Researcher: How does an antibody grip an acidic protein at a site that mixes hydrophobic helix side chains with polar loops? The target is a transposon-transfer assisting family protein from Ruminococcus.

Its sequence is: MKDFTVEELNFLCILRDIDRKDTINNIVEATPYIADDDVRKIGERLLVTLETMTDAEYNDISFDETFEE

The starting Fv is: VH: EVQLVQSGAEVKKPGESLKISCKGSGYDLTDLIIGWVRQMPGKGLEWMGIIDVSQNLTRYSPSFQGQVTISADKSITTAYLQWSSLKASDTAMYYCARVQRIYYALLLDLWGQGTLVTVSS VL: DIVMTQTPLSSPVTLGQPASISCRSSQSLVYGEDTNLLSWLQQRPGQPPRLLIYEASNRASGVPDRFSGSGAGTDFTLKISRVEAEDVGVYYCMQDFKYPFTFGGGTKVEIK

A model of the two together, with the target as the first chain:
Amino acid sequence: MKDFTVEELNFLCILRDIDRKDTINNIVEATPYIADDDVRKIGERLLVTLETMTDAEYNDISFDETFEE
Amino acid sequence: EVQLVQSGAEVKKPGESLKISCKGSGYDLTDLIIGWVRQMPGKGLEWMGIIDVSQNLTRYSPSFQGQVTISADKSITTAYLQWSSLKASDTAMYYCARVQRIYYALLLDLWGQGTLVTVSS
Amino acid sequence: DIVMTQTPLSSPVTLGQPASISCRSSQSLVYGEDTNLLSWLQQRPGQPPRLLIYEASNRASGVPDRFSGSGAGTDFTLKISRVEAEDVGVYYCMQDFKYPFTFGGGTKVEIK
Repeated sequence: MKDFTVEELNFLCILRDIDRKDTINNIVEATPYIADDDVRKIGERLLVTLETMTDAEYNDISFDETFEE
Repeated sequence: EVQLVQSGAEVKKPGESLKISCKGSGYDLTDLIIGWVRQMPGKGLEWMGIIDVSQNLTRYSPSFQGQVTISADKSITTAYLQWSSLKASDTAMYYCARVQRIYYALLLDLWGQGTLVTVSS
Repeated sequence: DIVMTQTPLSSPVTLGQPASISCRSSQSLVYGEDTNLLSWLQQRPGQPPRLLIYEASNRASGVPDRFSGSGAGTDFTLKISRVEAEDVGVYYCMQDFKYPFTFGGGTKVEIK
């Protein structure tokens, strides 16, 4: 749940908002206009992840990732 | 190292269309995110919108929604800013900037050289 | 939209003396517990903007340590401890807390 792919983090960079619910709404509103099927699936996976996390977890999302871990 | 190279200055008349470009060059361009910023003559900076070039996912500033089109061609790592019908009030310097993620922040850490657009009758 | 207000509009400074630039936001820029989503940009005459400071107080790569950022919540300050000729330009604060991102009106630093 805490582990996002680079593609998911980039997607969030575009559509995130202060509140988890607003971010969910932004993704829902954007998804029908996404032509690339693989990108649309990234949005759909993010919706599941965001729906299942708490607001506290959402507020702790870090965009910085190292490739090595 | 990534560089952002913008297309050259444009002199246009009201009502004409225009598409300017911002090309990323360098390694690791698979996650290039570009923001567009307007600077009207003698004025400050204004956020226009953002695009993830590889995912072609765009978000406009409300002030610019419907006024411009932001698009990308990921095969050449290029973002575009486009007007269907220019107005004299579109006269400005237009910058592209890389939006970089770091911890909780989004930074404009790399800037193109700017494209001066002059619209006059 | 979050309004960013900068003061002063113009800051003429004697070479080698400090400069201090204020930025106030219309709402708090604190994300999570204590991360302030505020950047400072420098625009030298005839050049594109350049990132100086991010998260209110972190210097970007290659930025001299005479530049420092401080503040939290709604009130932020950029300080130049000893102004050099190359520091002439316009300085902007920017918030990335709430979309759309917004900029302050700018502060012109010049040598008097």

Modeller: It has to cover the greasy parts without stranding polar groups. All structures and binding outcomes here are computed, not measured. Numbering runs sequentially along each chain. Antibody residues carry HC or LC, for heavy or light chain, and unprefixed residues are the target's. The template is the best design so far.

Researcher: HC Y103, in CDR-H3, pairs backbones with F63 and rests against D64. Would you keep the HC Y103R variant or drop it?

Modeller: Keep it; predicted binding improves, so it becomes the template. Arginine retains both contacts and adds a hydrogen bond from its backbone to D64. Its charge may also suit this acidic loop.

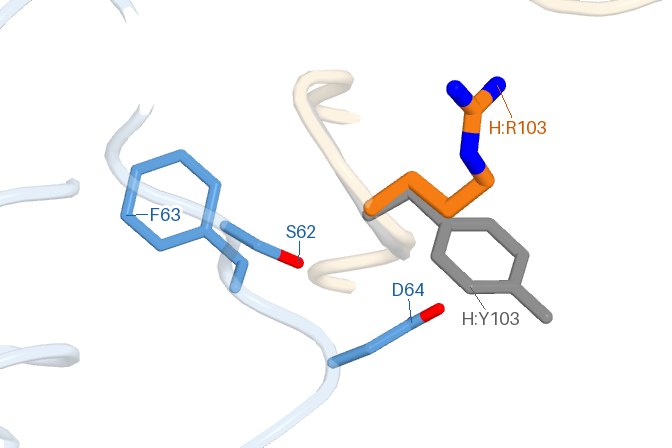
HC Y103R, with the old side chain gray, the new one orange, and target S62, F63 and D64 blue. In every panel, a dashed line is a polar contact in that particular model; the text goes by what most predictions agree on, which may be fewer bonds.

Researcher: LC K98, in CDR-L3, lies against I18. How should LC K98Q rank against the template?

Modeller: Below it in predicted binding. The antibody adopts a different pose, with glutamine just grazing V48. Lysine's charge or long chain may help hold the original placement.

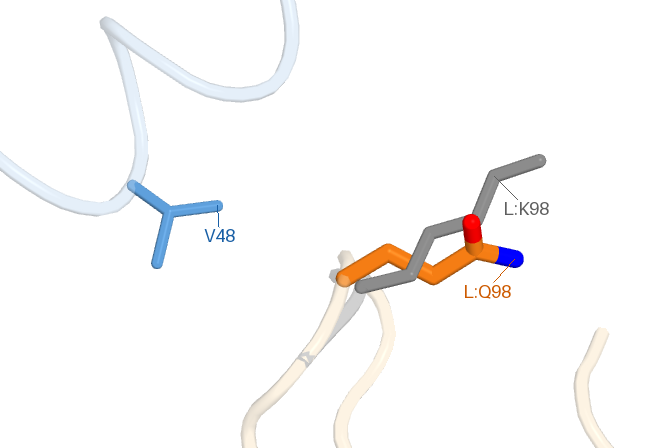
LC K98Q near target V48, with the designs superposed.

Researcher: Next door, LC F97 also touches I18. Would LC F97L be an affinity-maturing change?

Modeller: No, predicted affinity stays flat, and the template stands. Leucine still meets I18, while HC R59 gains a salt bridge with D17. The aromatic ring seems dispensable.

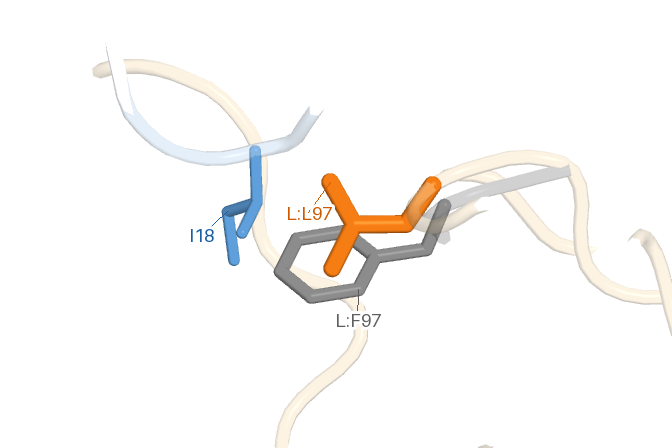
LC F97L beside target I18.

Researcher: HC Q55, in CDR-H2, hydrogen-bonds to the E7 backbone and touches V39. HC Q55L: keep or toss?

Modeller: Either; modelled binding is about the same, so glutamine stays. Leucine gives up the bond and nestles against N10, F11 and V39, plausibly an even trade.

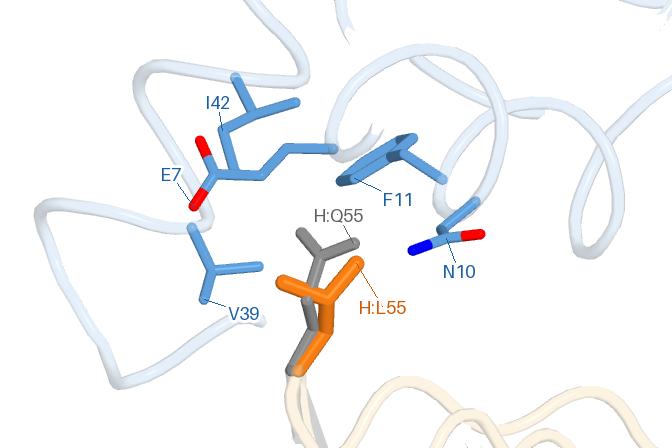
HC Q55L among target E7, N10, F11 and V39.

Researcher: HC R59, also in CDR-H2, bonds to the backbones of I14 and R16 and leans on I14 and L15. Would you keep HC R59K or drop it?

Modeller: Either way; predicted binding hardly shifts, and arginine remains. Lysine only brushes I14 and N26, and HC I33 loses C13. However, HC Q55 reaches F11 and LC Y99 bonds to the C13 backbone, which may compensate.

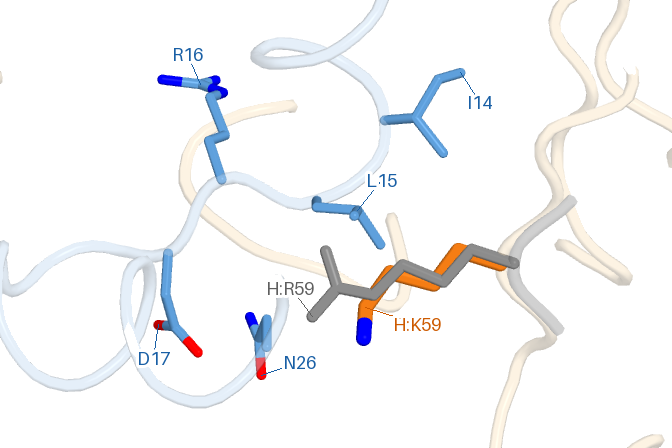
HC R59K with target I14, L15, R16 and N26.

Researcher: HC D31, in CDR-H1, scarcely reaches N10. Where should HC D31N rank?

Modeller: Level with the template in computed binding, so it is not adopted. Asparagine hydrogen-bonds to N10, but a bond at the rim may merely replace one with water.

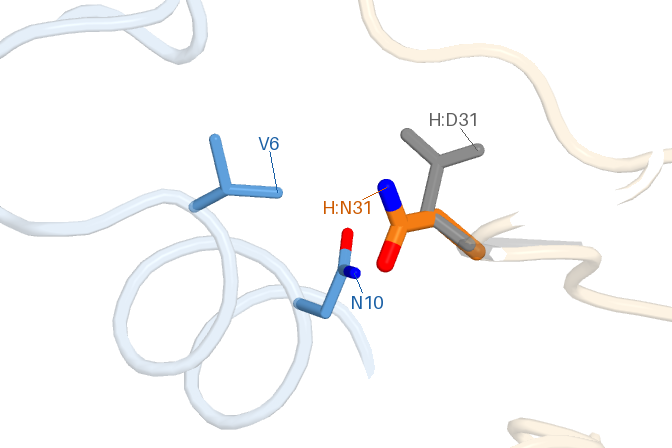
HC D31N near target V6 and N10.

Researcher: Back to LC K98 and its contact with I18. Would LC K98L mature affinity?

Modeller: No, it erodes predicted affinity, and lysine stays. The pose changes again, putting leucine against E44 and R45. Since neither a polar nor a greasy neutral residue substitutes, the positive charge may be what matters.

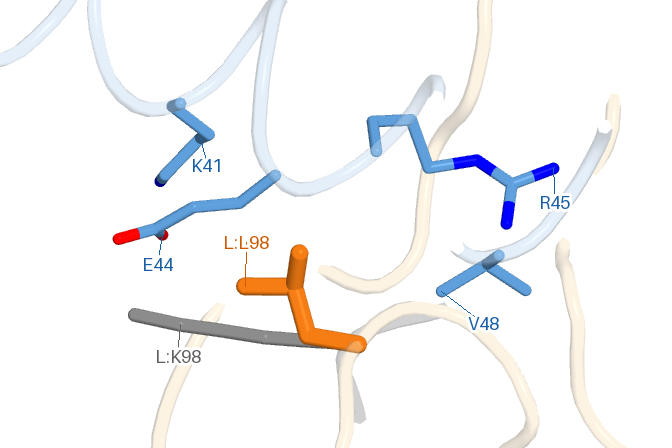
LC K98L near target E44 and R45, with the designs superposed.

Researcher: HC L57, in CDR-H2, sits among F11, I14, L15 and I34, while LC G32, in CDR-L1, skims N59. HC L57Q/LC G32R: keep or toss?

Modeller: Toss; predicted binding is far worse. No reliable pose emerges, so new contacts cannot be assigned. An amide may be costly in that hydrophobic cluster, or arginine may not fit where glycine sits. This variant cannot separate the two.

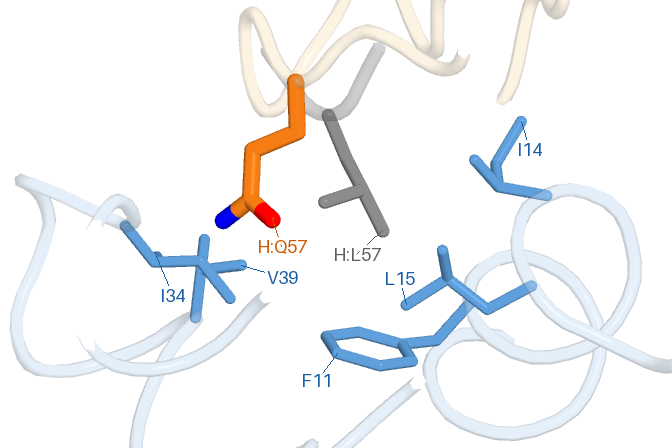
HC L57Q superposed on the template, with target F11, I14, L15 and I34.

Researcher: HC L106, in CDR-H3, contacts C13 and F63. Would you keep HC L106V or drop it?

Modeller: Either way; expected binding is similar, and leucine stays. The shorter valine makes no lasting contact, and HC Y104 loses its packing against D60, I61 and S62. Gains elsewhere may offset this: HC D31 bonds to N10, HC R59 forms a salt bridge with D17, and LC Y31 meets I18.

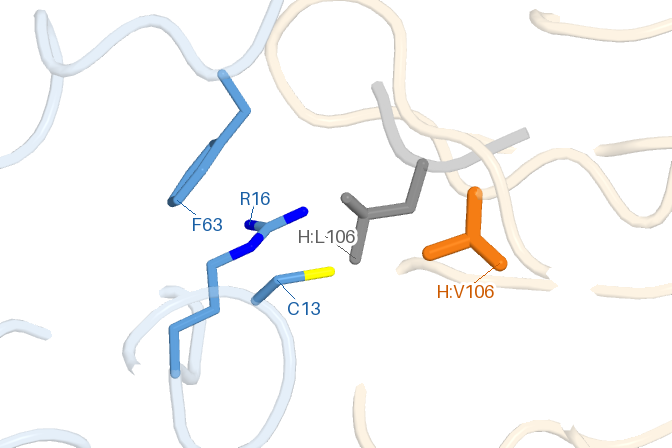
HC L106V with target C13, R16 and F63.

Researcher: HC R101, in CDR-H3, lies against L9, C13 and F63, and hydrogen-bonds to N10 and the F63 backbone. How should HC R101K rank?

Modeller: Above the template in predicted binding, so it is carried forward. Lysine keeps the N10 bond and the packing against C13 and F63, but loses L9 and the backbone bond. The contacts alone don't explain the gain; perhaps the smaller charged tip fits more easily.

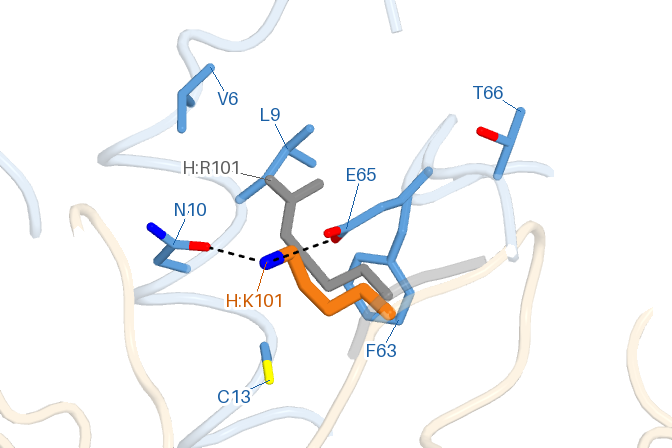
HC R101K among target L9, N10, C13 and F63.

Researcher: In this template, HC D31 grazes V6 and N10. Would HC D31N mature affinity now?

Modeller: No, computed affinity stays flat, and aspartate remains. The hydrogen bond to N10 appears again, apparently worth little in either background.

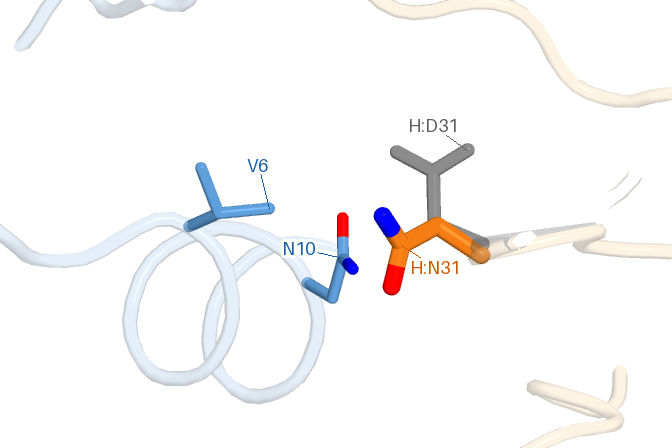
HC D31N beside target V6 and N10.

Researcher: HC Q55 still bonds to the E7 backbone and touches V39. HC Q55L on this template: keep or toss?

Modeller: Either; predicted binding is essentially unaffected, so the template stands. Leucine again covers N10, F11 and V39, which seems to balance the lost bond.

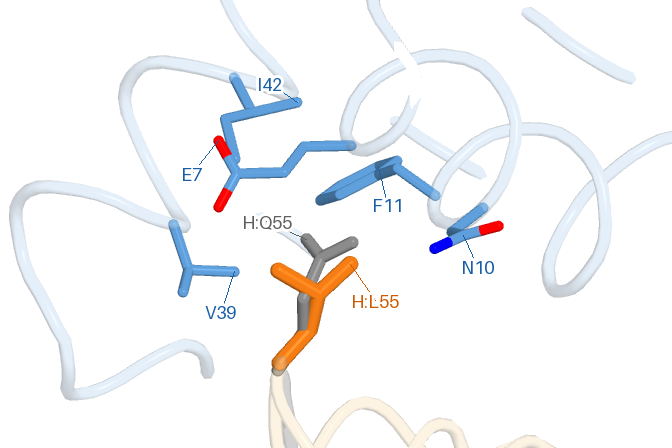
HC Q55L with target E7, N10, F11 and V39.

Researcher: And HC Q55M, replacing that same glutamine at E7 and V39: would you keep it or drop it?

Modeller: Either way; modelled binding holds steady, and glutamine stays. Methionine touches the same residues as leucine, suggesting that this position accepts either a polar bond or broader packing.

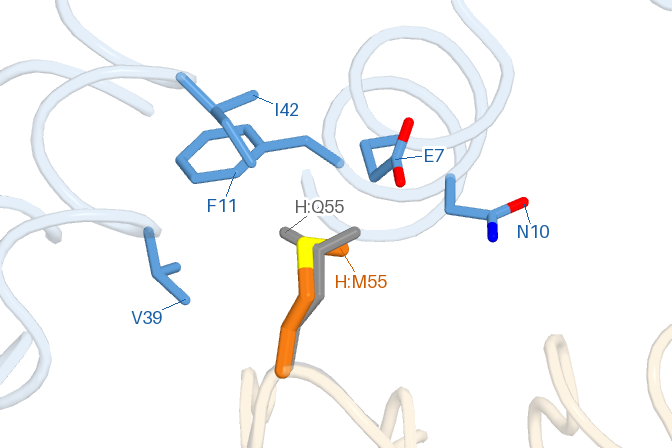
HC Q55M with target E7, N10, F11 and V39.

Researcher: HC D52, in CDR-H2, rests against I14. HC R103 now uses its backbone to bond with S62 and the backbones of F63 and E65. How should HC D52S/R103Y rank?

Modeller: Above the template in predicted binding, and both changes are carried forward. Serine still touches I14, while the restored tyrosine keeps only the F63 pairing. HC Q55 gains packing against F11 and a bond to its backbone, and LC Y99 bonds to the C13 backbone. Removing a negative charge beside hydrophobic I14 is a plausible reason, especially as arginine outranks tyrosine in the earlier comparison, but neither change is isolated here.

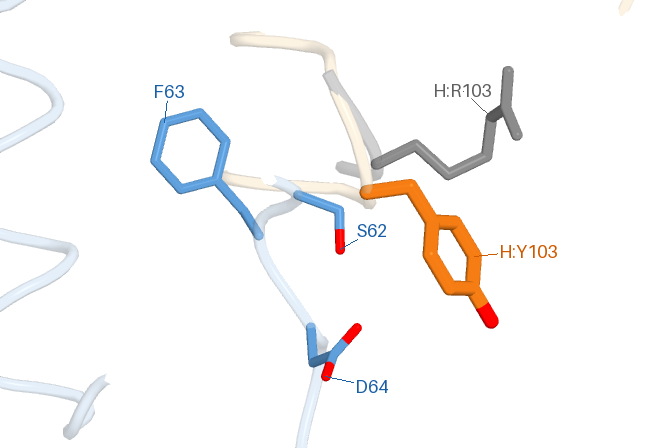
HC R103Y beside target S62, F63 and D64.

Researcher: HC S52 now lies against I14. Would HC S52A be an affinity-maturing change?

Modeller: No, it erodes predicted affinity, so serine stays. Alanine still meets I14 and HC I33 gains C13, but LC Y99 loses its bond to C13, and HC K101 loses an L9 contact that it has in this template. The hydroxyl may help organize its surroundings.

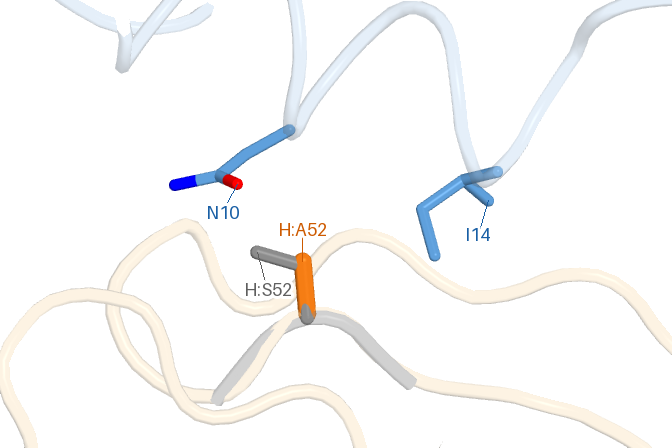
HC S52A near target N10 and I14.

Researcher: Which design is best overall?

Modeller: The one that differs from the start by HC D52S/R101K, with HC Y103 restored. Its predicted binding is far better than the starting design's, and its interface is modelled with confidence.

Its sequence is: VH: EVQLVQSGAEVKKPGESLKISCKGSGYDLTDLIIGWVRQMPGKGLEWMGIISVSQNLTRYSPSFQGQVTISADKSITTAYLQWSSLKASDTAMYYCARVQKIYYALLLDLWGQGTLVTVSS VL: DIVMTQTPLSSPVTLGQPASISCRSSQSLVYGEDTNLLSWLQQRPGQPPRLLIYEASNRASGVPDRFSGSGAGTDFTLKISRVEAEDVGVYYCMQDFKYPFTFGGGTKVEIK

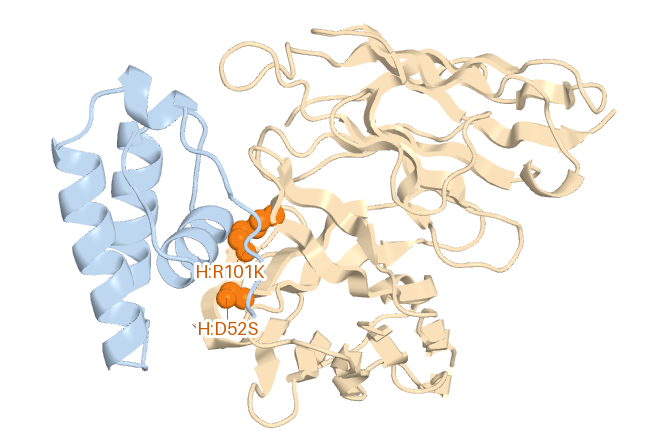
The final complex, with the target pale blue, the binder pale orange, and side chains that differ from the start as orange spheres.

Researcher: What does this target want from a binder?

Modeller: The predictions favor hydrophobic cover for the patch around F11, I14, L15 and I34, supplied by HC L57 with HC I50 alongside. At HC 52, next to I14, they prefer serine to alanine. At HC 101 they prefer lysine to arginine, bonding to N10 while lying against C13 and F63.

Along the acidic loop, HC 103 pairs backbones with F63 as either tyrosine or arginine, HC Y104 bonds to D60, and LC Y31 bonds to the backbones of Y58 and I61. LC Y99 holds the C13 backbone, and lysine is favored at LC 98, beside I18.

HC 31, 55, 59 and 106 and LC 97 tolerate the substitutions tried, with no predicted gain even when new contacts appear. The predictions argue against glutamine or leucine at LC 98, against removing the HC S52 hydroxyl, and most strongly against the HC L57Q/LC G32R pair.